The target is a ribbon-helix-helix domain-containing protein from Pseudomonadota.

Target sequence: MCKLFIGANPALWQSVTRSMRIDGVVTSVRLESFFWYALEDIAARDRLTLSQLIGRLYNESLQAGHDLDNFASFLRVCCGRYLALQLDGSIPTDKDTAIASLDADSVLAREERRYAGSKVRHFGLAARH

Starting minibinder: GLSPEELEELRSLIEKAKDAAEAGDLESFEKYHNEIHEKFSPEDLEPMFDALEAVEDEYMEKKQNKIFGYAYLRSQ

The two are predicted to dock like this:
Amino acid sequence: MCKLFIGANPALWQSVTRSMRIDGVVTSVRLESFFWYALEDIAARDRLTLSQLIGRLYNESLQAGHDLDNFASFLRVCCGRYLALQLDGSIPTDKDTAIASLDADSVLAREERRYAGSKVRHFGLAARH
Amino acid sequence: GLSPEELEELRSLIEKAKDAAEAGDLESFEKYHNEIHEKFSPEDLEPMFDALEAVEDEYMEKKQNKIFGYAYLRSQ
């Protein structure tokens, strides 16, 4: 168990600040490299640049009423959910399928049922169907 | 706004970071890049944003290749 986590490439934990323009304003976002690579993977699926993806997430989150004071935390959670949703089959592992093409309401409903079924959760251990 | 001295310092740091990224010297890039974001706010970066964005993109590509190698790029 410990070797699997401790032995990972330490460069994955290295924080990297990237400059980007969101709604015409230059901003900086600081994330660990692991999350930058996950965001690039998400963006590539939908044929977006990283700046386009992050700008869309920012604007959609603002419209949905999310607290954007910690946008980096929001992005990390998006990365974690992306991986978890691939694990449970809600997002196909086929990289040619755009995330925007998915039935978001159906995916969200499945995710909600997963969390409602247990006080203690493990990814991939949601209620059986 | 930046003073002329501050703008020249920013320009110089970006050029050093660019040279390091082109040489594949990730450690030097990280040193100069950290100085940029420590000394300058995002608002201060506006005059040099296009240059900075390009250098940051090059760095991330080279770092990704070093961590994952060619196989990761082929999976895209």
């Amino acid at each position: 168990m410990c070797k699997l986590f401790i032995g990972a490439n330490p460069a994955l934990w290295q924080s990297v600040t990237r400059s980007m323009r969101i709604d015409g304003v230059v901003t900086s976002v600081r994330l660990e490299s692991f999350f930058w690579y996950a965001l690039e993977d998400i963006a590539a699926r939908d044929r977006l640049t990283l700046s386009q993806l992050i700008g869309r997430l920012y604007n959609e989150s603002l419209q949905a009423g999310h607290d954007l004071d910690n946008f980096a935390s929001f992005l990390r959670v998006c990365c974690g959910r992306y991986l978890a949703l691939q694990l449970d089959g809600s997002i196909p592992t086929d990289k040619d399928t755009a995330i925007a093409s998915l039935d978001a309401d159906s995916v969200l409903a499945r995710e909600e049922r997963r969390y409602a079924g247990s006080k203690v959760r493990h990814f991939g251990l949601a209620a059986r169907h | 706004g930046l003073s002329p001295e501050e703008l020249e310092e920013l320009r110089s740091l970006i050029e050093k970071a660019k040279d390091a990224a082109e040489a594949g010297d990730l450690e030097s890039f990280e040193k100069y890049h950290n100085e940029i974001h420590e000394k300058f706010s995002p608002e201060d970066l506006e005059p040099m944003f296009d240059a900075l964005e390009a250098v940051e993109d090059e760095y991330m590509e080279k770092k990704q290749n070093k961590i994952f190698g060619y196989a990761y790029l082929r999976s895209q």

All structures and binding effects described here are computed predictions, and none has been measured.

Trial 1 swaps H33T in the binder's second helix and is predicted to be deleterious. H33 rests against target strand residue T17 and hydrogen-bonds to its backbone. The threonine variant cannot be placed reliably, so its contacts are unknown, but a short, branched side chain may fail to reach that backbone. The starting sequence remains the working design.

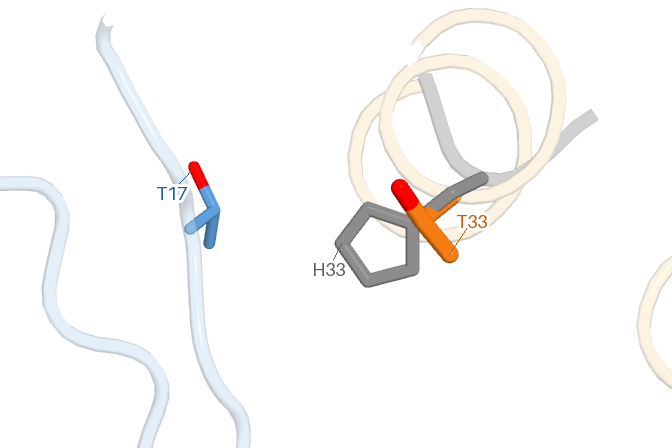
H33T is shown beside target T17, with the old side chain in gray, the new one in orange and the target residue in blue. These views use one predicted model apiece and draw its polar contacts as dashes; the discussion ignores those that don't recur across predictions.

Trial 2, H33N, is predicted to be neutral. Asparagine gives up the ring's packing against target T17 but keeps the hydrogen bond to its backbone. Read alongside the threonine result, this suggests that a polar group reaching the strand matters more than the ring itself. H33 stays.

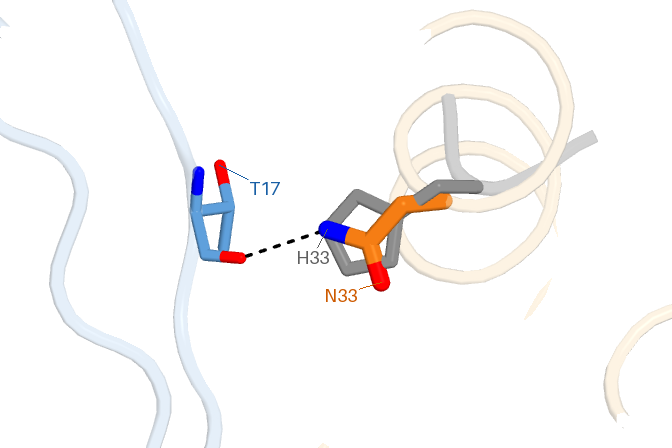
H33N is shown beside target T17.

In trial 3, Q64M in the binder's fourth helix leaves predicted affinity about level. Glutamine lies against target Y37, while methionine also reaches S33 and W36. Binder K63 gains contact with target V16 but loses its hydrogen bond to S33, and binder M60 and I67 lose contact with target Y37. The gains and losses appear to cancel, and the swap is not kept.

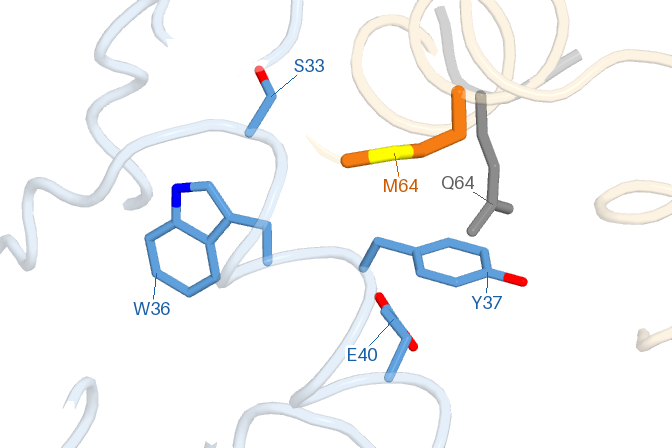
Q64M is shown with target S33, W36, Y37 and E40.

Trial 4, E30L in the second helix, is predicted to impair binding. Leucine still touches target Q14 but cannot form the hydrogen bond that glutamate makes there, and the bond from binder K63 to Q14 also disappears. This loop glutamine probably needs some polar partner on the binder. E30 stays.

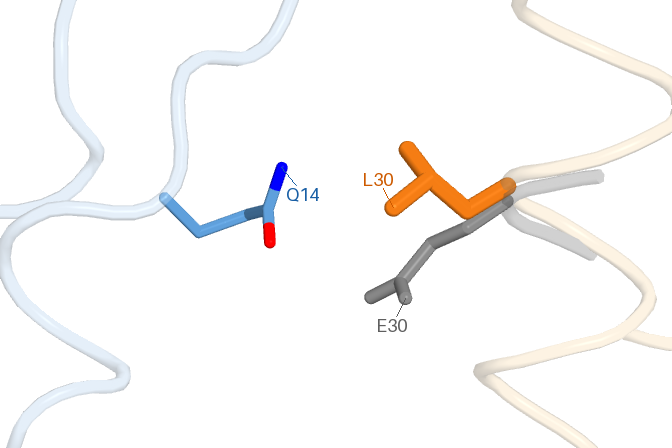
E30L is shown next to target Q14.

Trial 5 makes the swap I67T in the fourth helix, with a neutral predicted effect. Isoleucine lies against target A11 and Y37, whereas the smaller, more polar threonine meets N9 instead. Binder K63 also loses its hydrogen bond to target S33. These contacts seem exchangeable at little cost, and the working design keeps I67.

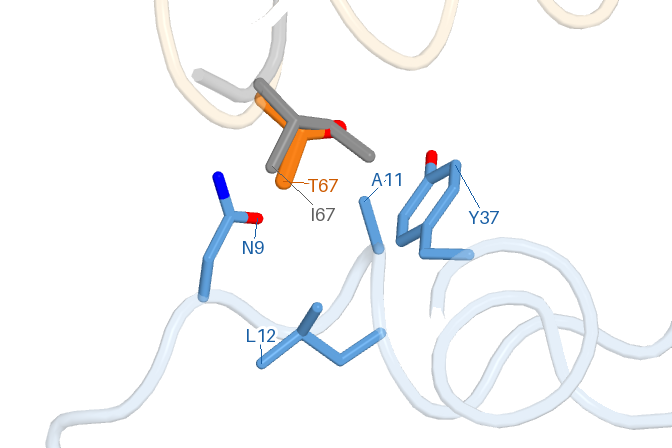
I67T is shown among target N9, A11, L12 and Y37.

Trial 6, H37Q in the second helix, performs about as well as the working design in silico. Both side chains lean on target T17, so a polar residue of similar reach apparently serves as well as the ring. H37 is retained.

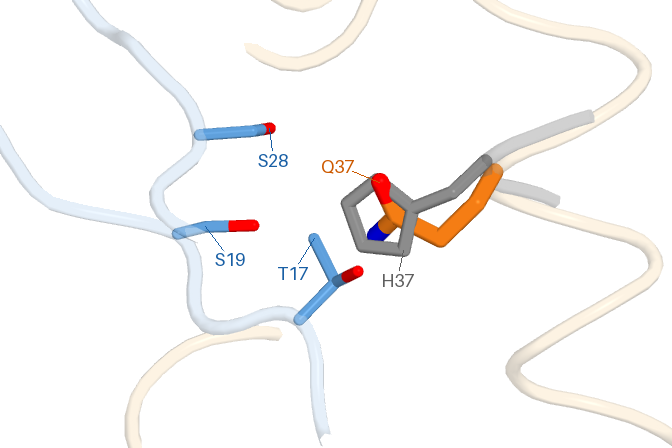
H37Q is shown with target T17, S19 and S28.

With E56N in trial 7, predicted affinity falls. From the fourth helix, binder E56 lies along target R18 and S19 and hydrogen-bonds to both the backbone and the side chain of S19. No dependable arrangement emerges for asparagine. It is uncharged as well as shorter, and may be unable to reproduce the carboxylate's hold on the strand. The swap is dropped.

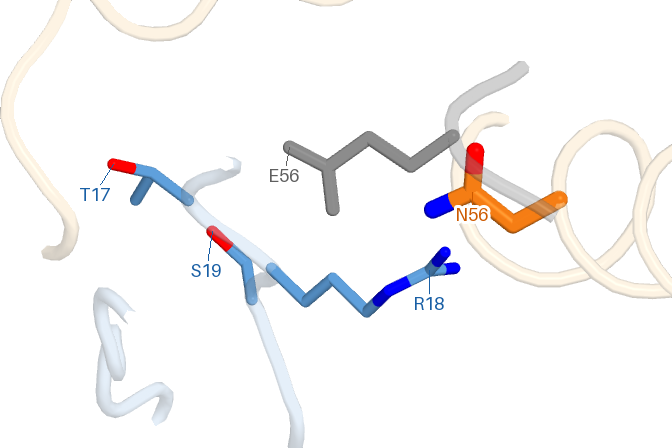
E56N is shown alongside target T17, R18 and S19.

Trial 8, E46D in the binder's third helix, is predicted to be neutral. Aspartate preserves the salt bridge to target R21 and adds contact with V26. The long, flexible arginine can apparently pair with an acid of either length. E46 remains in the working design.

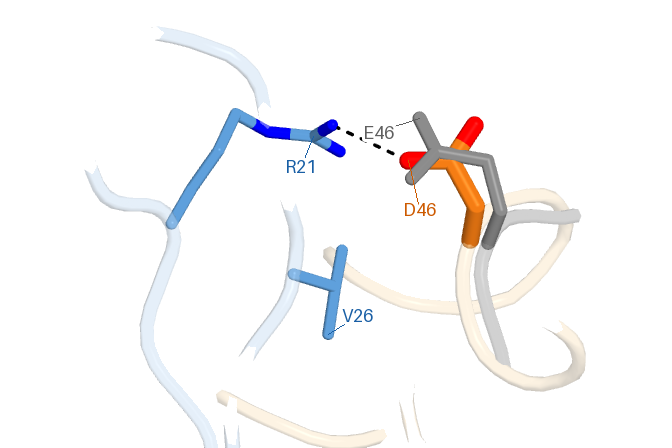
E46D is shown with target R21 and V26.

Trial 9, M60V in the fourth helix, underperforms in silico. Methionine nestles between target strand residues V16 and R18 and helix residues W36 and Y37. The valine variant has no trustworthy placement, but a short, branched side chain plausibly cannot follow the shape of this site as flexible methionine does. M60 stays.

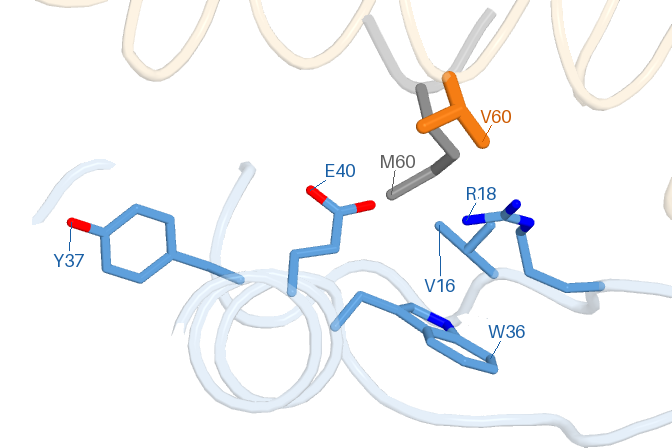
M60V is shown amid target V16, R18, W36, Y37 and E40.

In trial 10, Y72H in the binder's fifth helix leaves predicted binding essentially unchanged. Tyrosine only grazes target D41, and histidine makes no lasting contact with the target, so there seems to be little to lose here. The swap is not adopted.

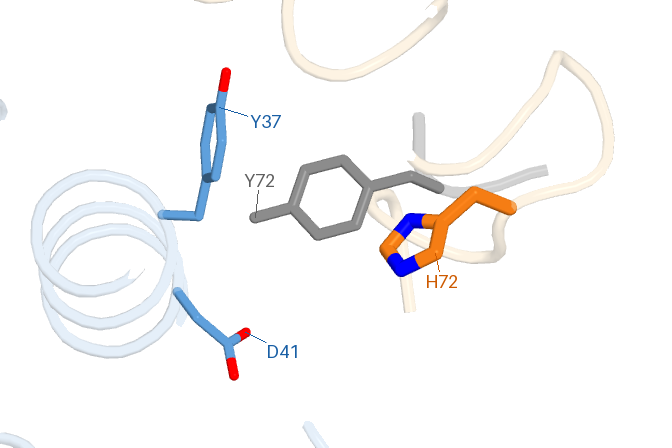
Y72H is shown with target Y37 and D41.

Trial 11, K63F in the fourth helix, is predicted to be neutral. Lysine's hydrogen bonds to target Q14 and S33 give way to ring packing against the same residues, while binder M60 and I67 lose contact with target Y37. The new packing may offset these losses, and target Q14 still has binder E30 as a polar partner. K63 is retained.

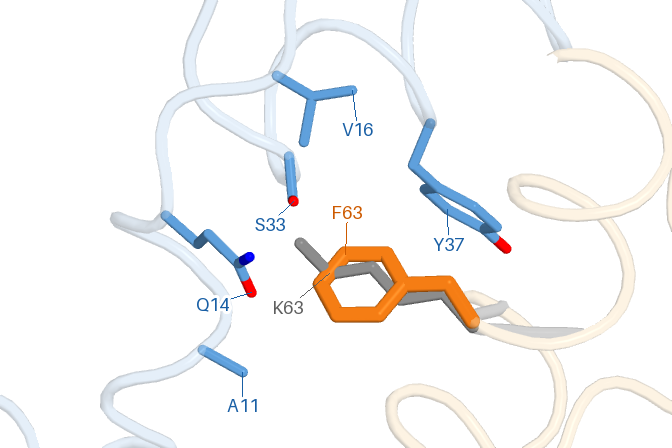
K63F is shown among target A11, Q14, V16, S33 and Y37.

Trial 12 introduces E46L, which is predicted to be deleterious. Leucine cannot form glutamate's salt bridge with target R21, and its placement is too uncertain to assign new contacts. Since aspartate is tolerated at this position, loss of the negative charge is the likely cause. The swap is discarded.

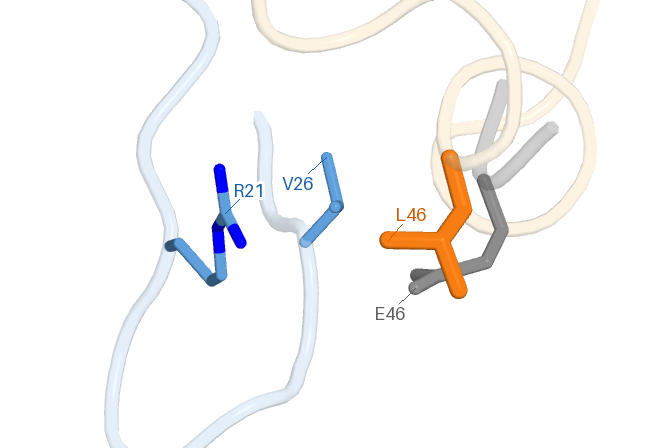
E46L is shown beside target R21 and V26.

With Y72W in trial 13, predicted affinity holds about steady. The larger ring forms no persistent contact in place of tyrosine's glancing touch on target D41. Together with the histidine result, this suggests that binder position 72 contributes little to the interface. Y72 stays.

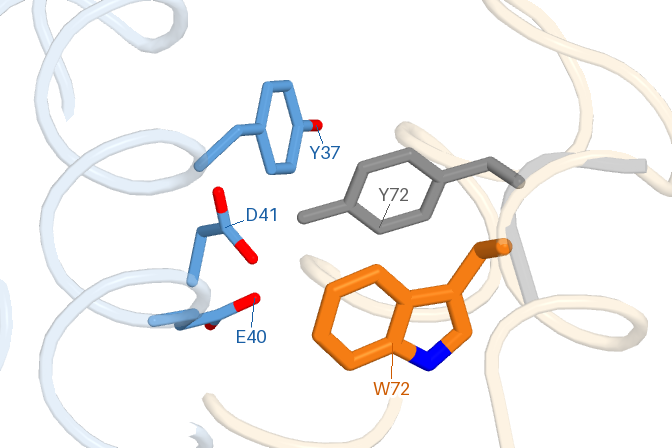
Y72W is shown with target Y37, E40 and D41.

Trial 14, E53L in the fourth helix, is predicted to impair binding. Glutamate just brushes target S51, and leucine is equally marginal against target S19. Such faint contacts do not explain the result. The working design keeps E53.

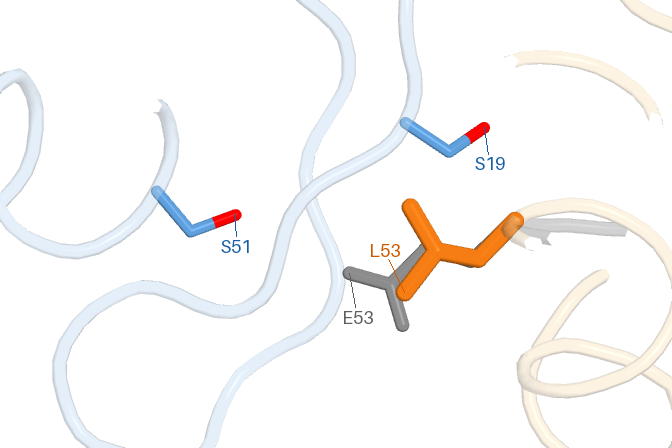
E53L is shown with target S19 and S51.

Trial 15, E56Q, underperforms the working design in silico. Glutamine still lies along target R18 and S19 and bonds to the S19 backbone, but the hydrogen bond to the serine side chain is gone. Packing is also lost between binder H33 and target T17, and between binder Y59 and M60 and target V16. Glutamine matches glutamate in length, so the two amide variants together point to a need for the carboxylate itself. E56 stays.

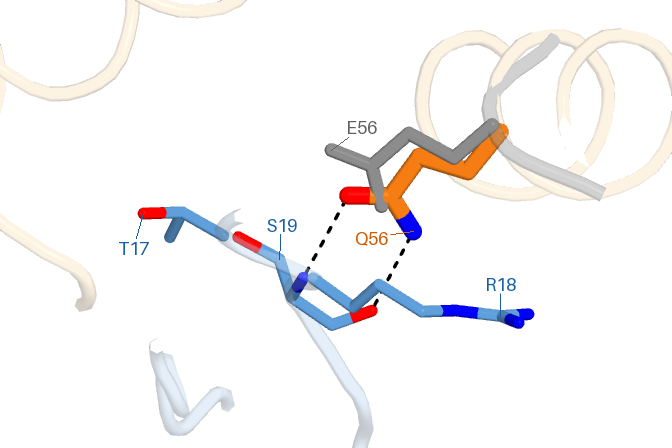
E56Q is shown alongside target T17, R18 and S19.

In trial 16 the swap is M60Y, and predicted affinity falls steeply. Where methionine fits among target V16, R18, W36 and Y37, tyrosine yields no reliable arrangement. Its broad, rigid ring may crowd the site. With valine also unfavorable, the preference seems to be for a long, slender, adaptable side chain, and M60 is retained.

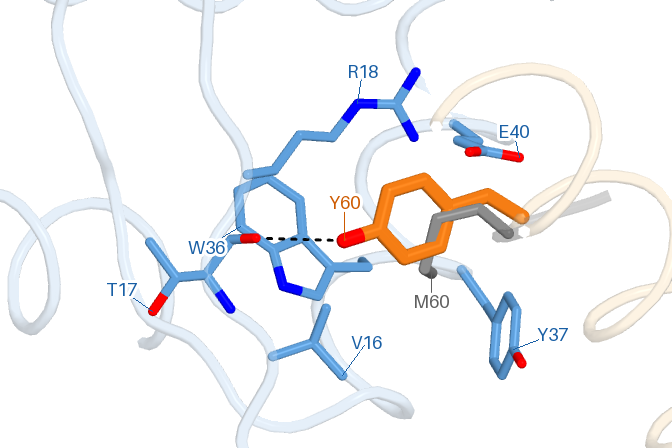
M60Y is shown amid target V16, T17, R18, W36, Y37 and E40.

Trial 17, E46W, is predicted to be strongly deleterious. Tryptophan removes the acid that pairs with target R21, and the prediction leaves its position unresolved. The penalty is larger than for leucine, perhaps because a bulky ring adds crowding to the loss of charge. E46 stays.

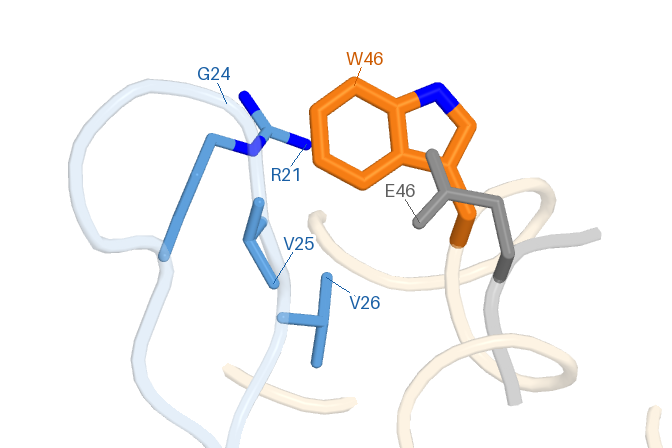
E46W is shown with target R21, G24, V25 and V26.

Trial 18, F49L in the fourth helix, is predicted to be beneficial. Phenylalanine covers target S19, M20, R21 and V26, and leucine keeps all of these except M20. Elsewhere, binder E53 settles against target S19, the backbone of binder M60 hydrogen-bonds to target Y37, and binder K63 bonds to the backbone of target A11. Binder P42 and E56 lose their packing against target T27 and S19, respectively. The smaller hydrophobic side chain may let the helix seat better along its length. L49 is carried into the working design.

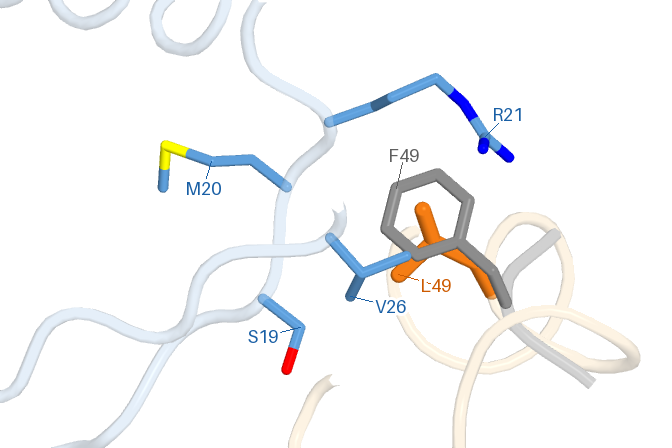
F49L is shown against target S19, M20, R21 and V26.

Trial 19 adds L45W in the third helix and is predicted to improve binding over the L49 design. Leucine at position 45 only skims target S19, V26 and S28, whereas tryptophan presses against S19 and V26. Packing returns between binder P42 and target T27 and between binder E56 and target S19. Binder L49 now reaches target M20, while binder E53 loses its packing against S19. The broad indole ring probably fills space over the target strands that leucine leaves open. W45 joins the working design.

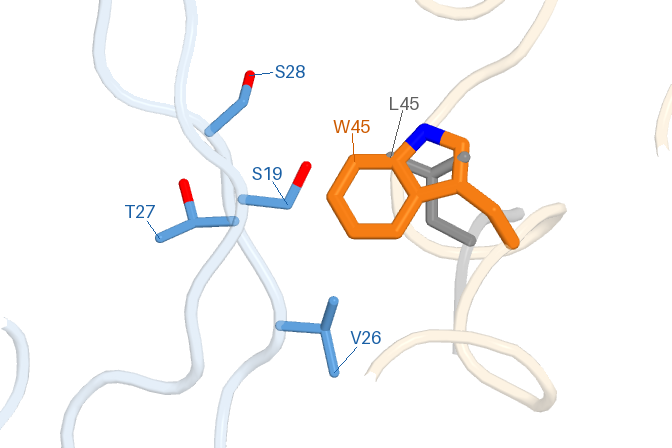
L45W is shown against target S19, V26, T27 and S28.

The best design overall carries F49L and L45W. It far outperforms the starting minibinder in silico, and its interface is predicted with confidence.

Final minibinder: GLSPEELEELRSLIEKAKDAAEAGDLESFEKYHNEIHEKFSPEDWEPMLDALEAVEDEYMEKKQNKIFGYAYLRSQ

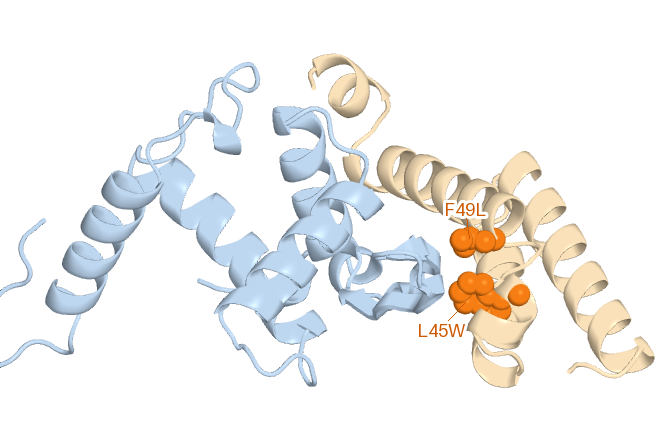
The whole final complex is shown with the target in pale blue, the binder in pale orange and the side chains changed by L45W and F49L as orange spheres.

The predictions favor a binder that covers the target's strands with well-fitted hydrophobic side chains and anchors them with specific polar contacts. Over target S19 and V26, they prefer leucine to phenylalanine at binder position 49 and tryptophan to leucine at 45, although the tryptophan is tested only alongside L49. At binder position 60 they favor flexible methionine, lodged between target V16 and R18 and the aromatic W36 and Y37, over valine and especially over tyrosine.

The favored polar anchors on the binder are glutamate at 56 for target S19, either acid at 46 for target R21, histidine or asparagine at 33 for the backbone of target T17, and glutamate at 30 for target Q14. Binder positions 37, 63, 64, 67 and 72 tolerate the swaps tried without predicted gain. The predictions argue against amides at 56, threonine at 33, and hydrophobic replacements for the glutamates at 30, 46 and 53, above all a bulky ring at 46.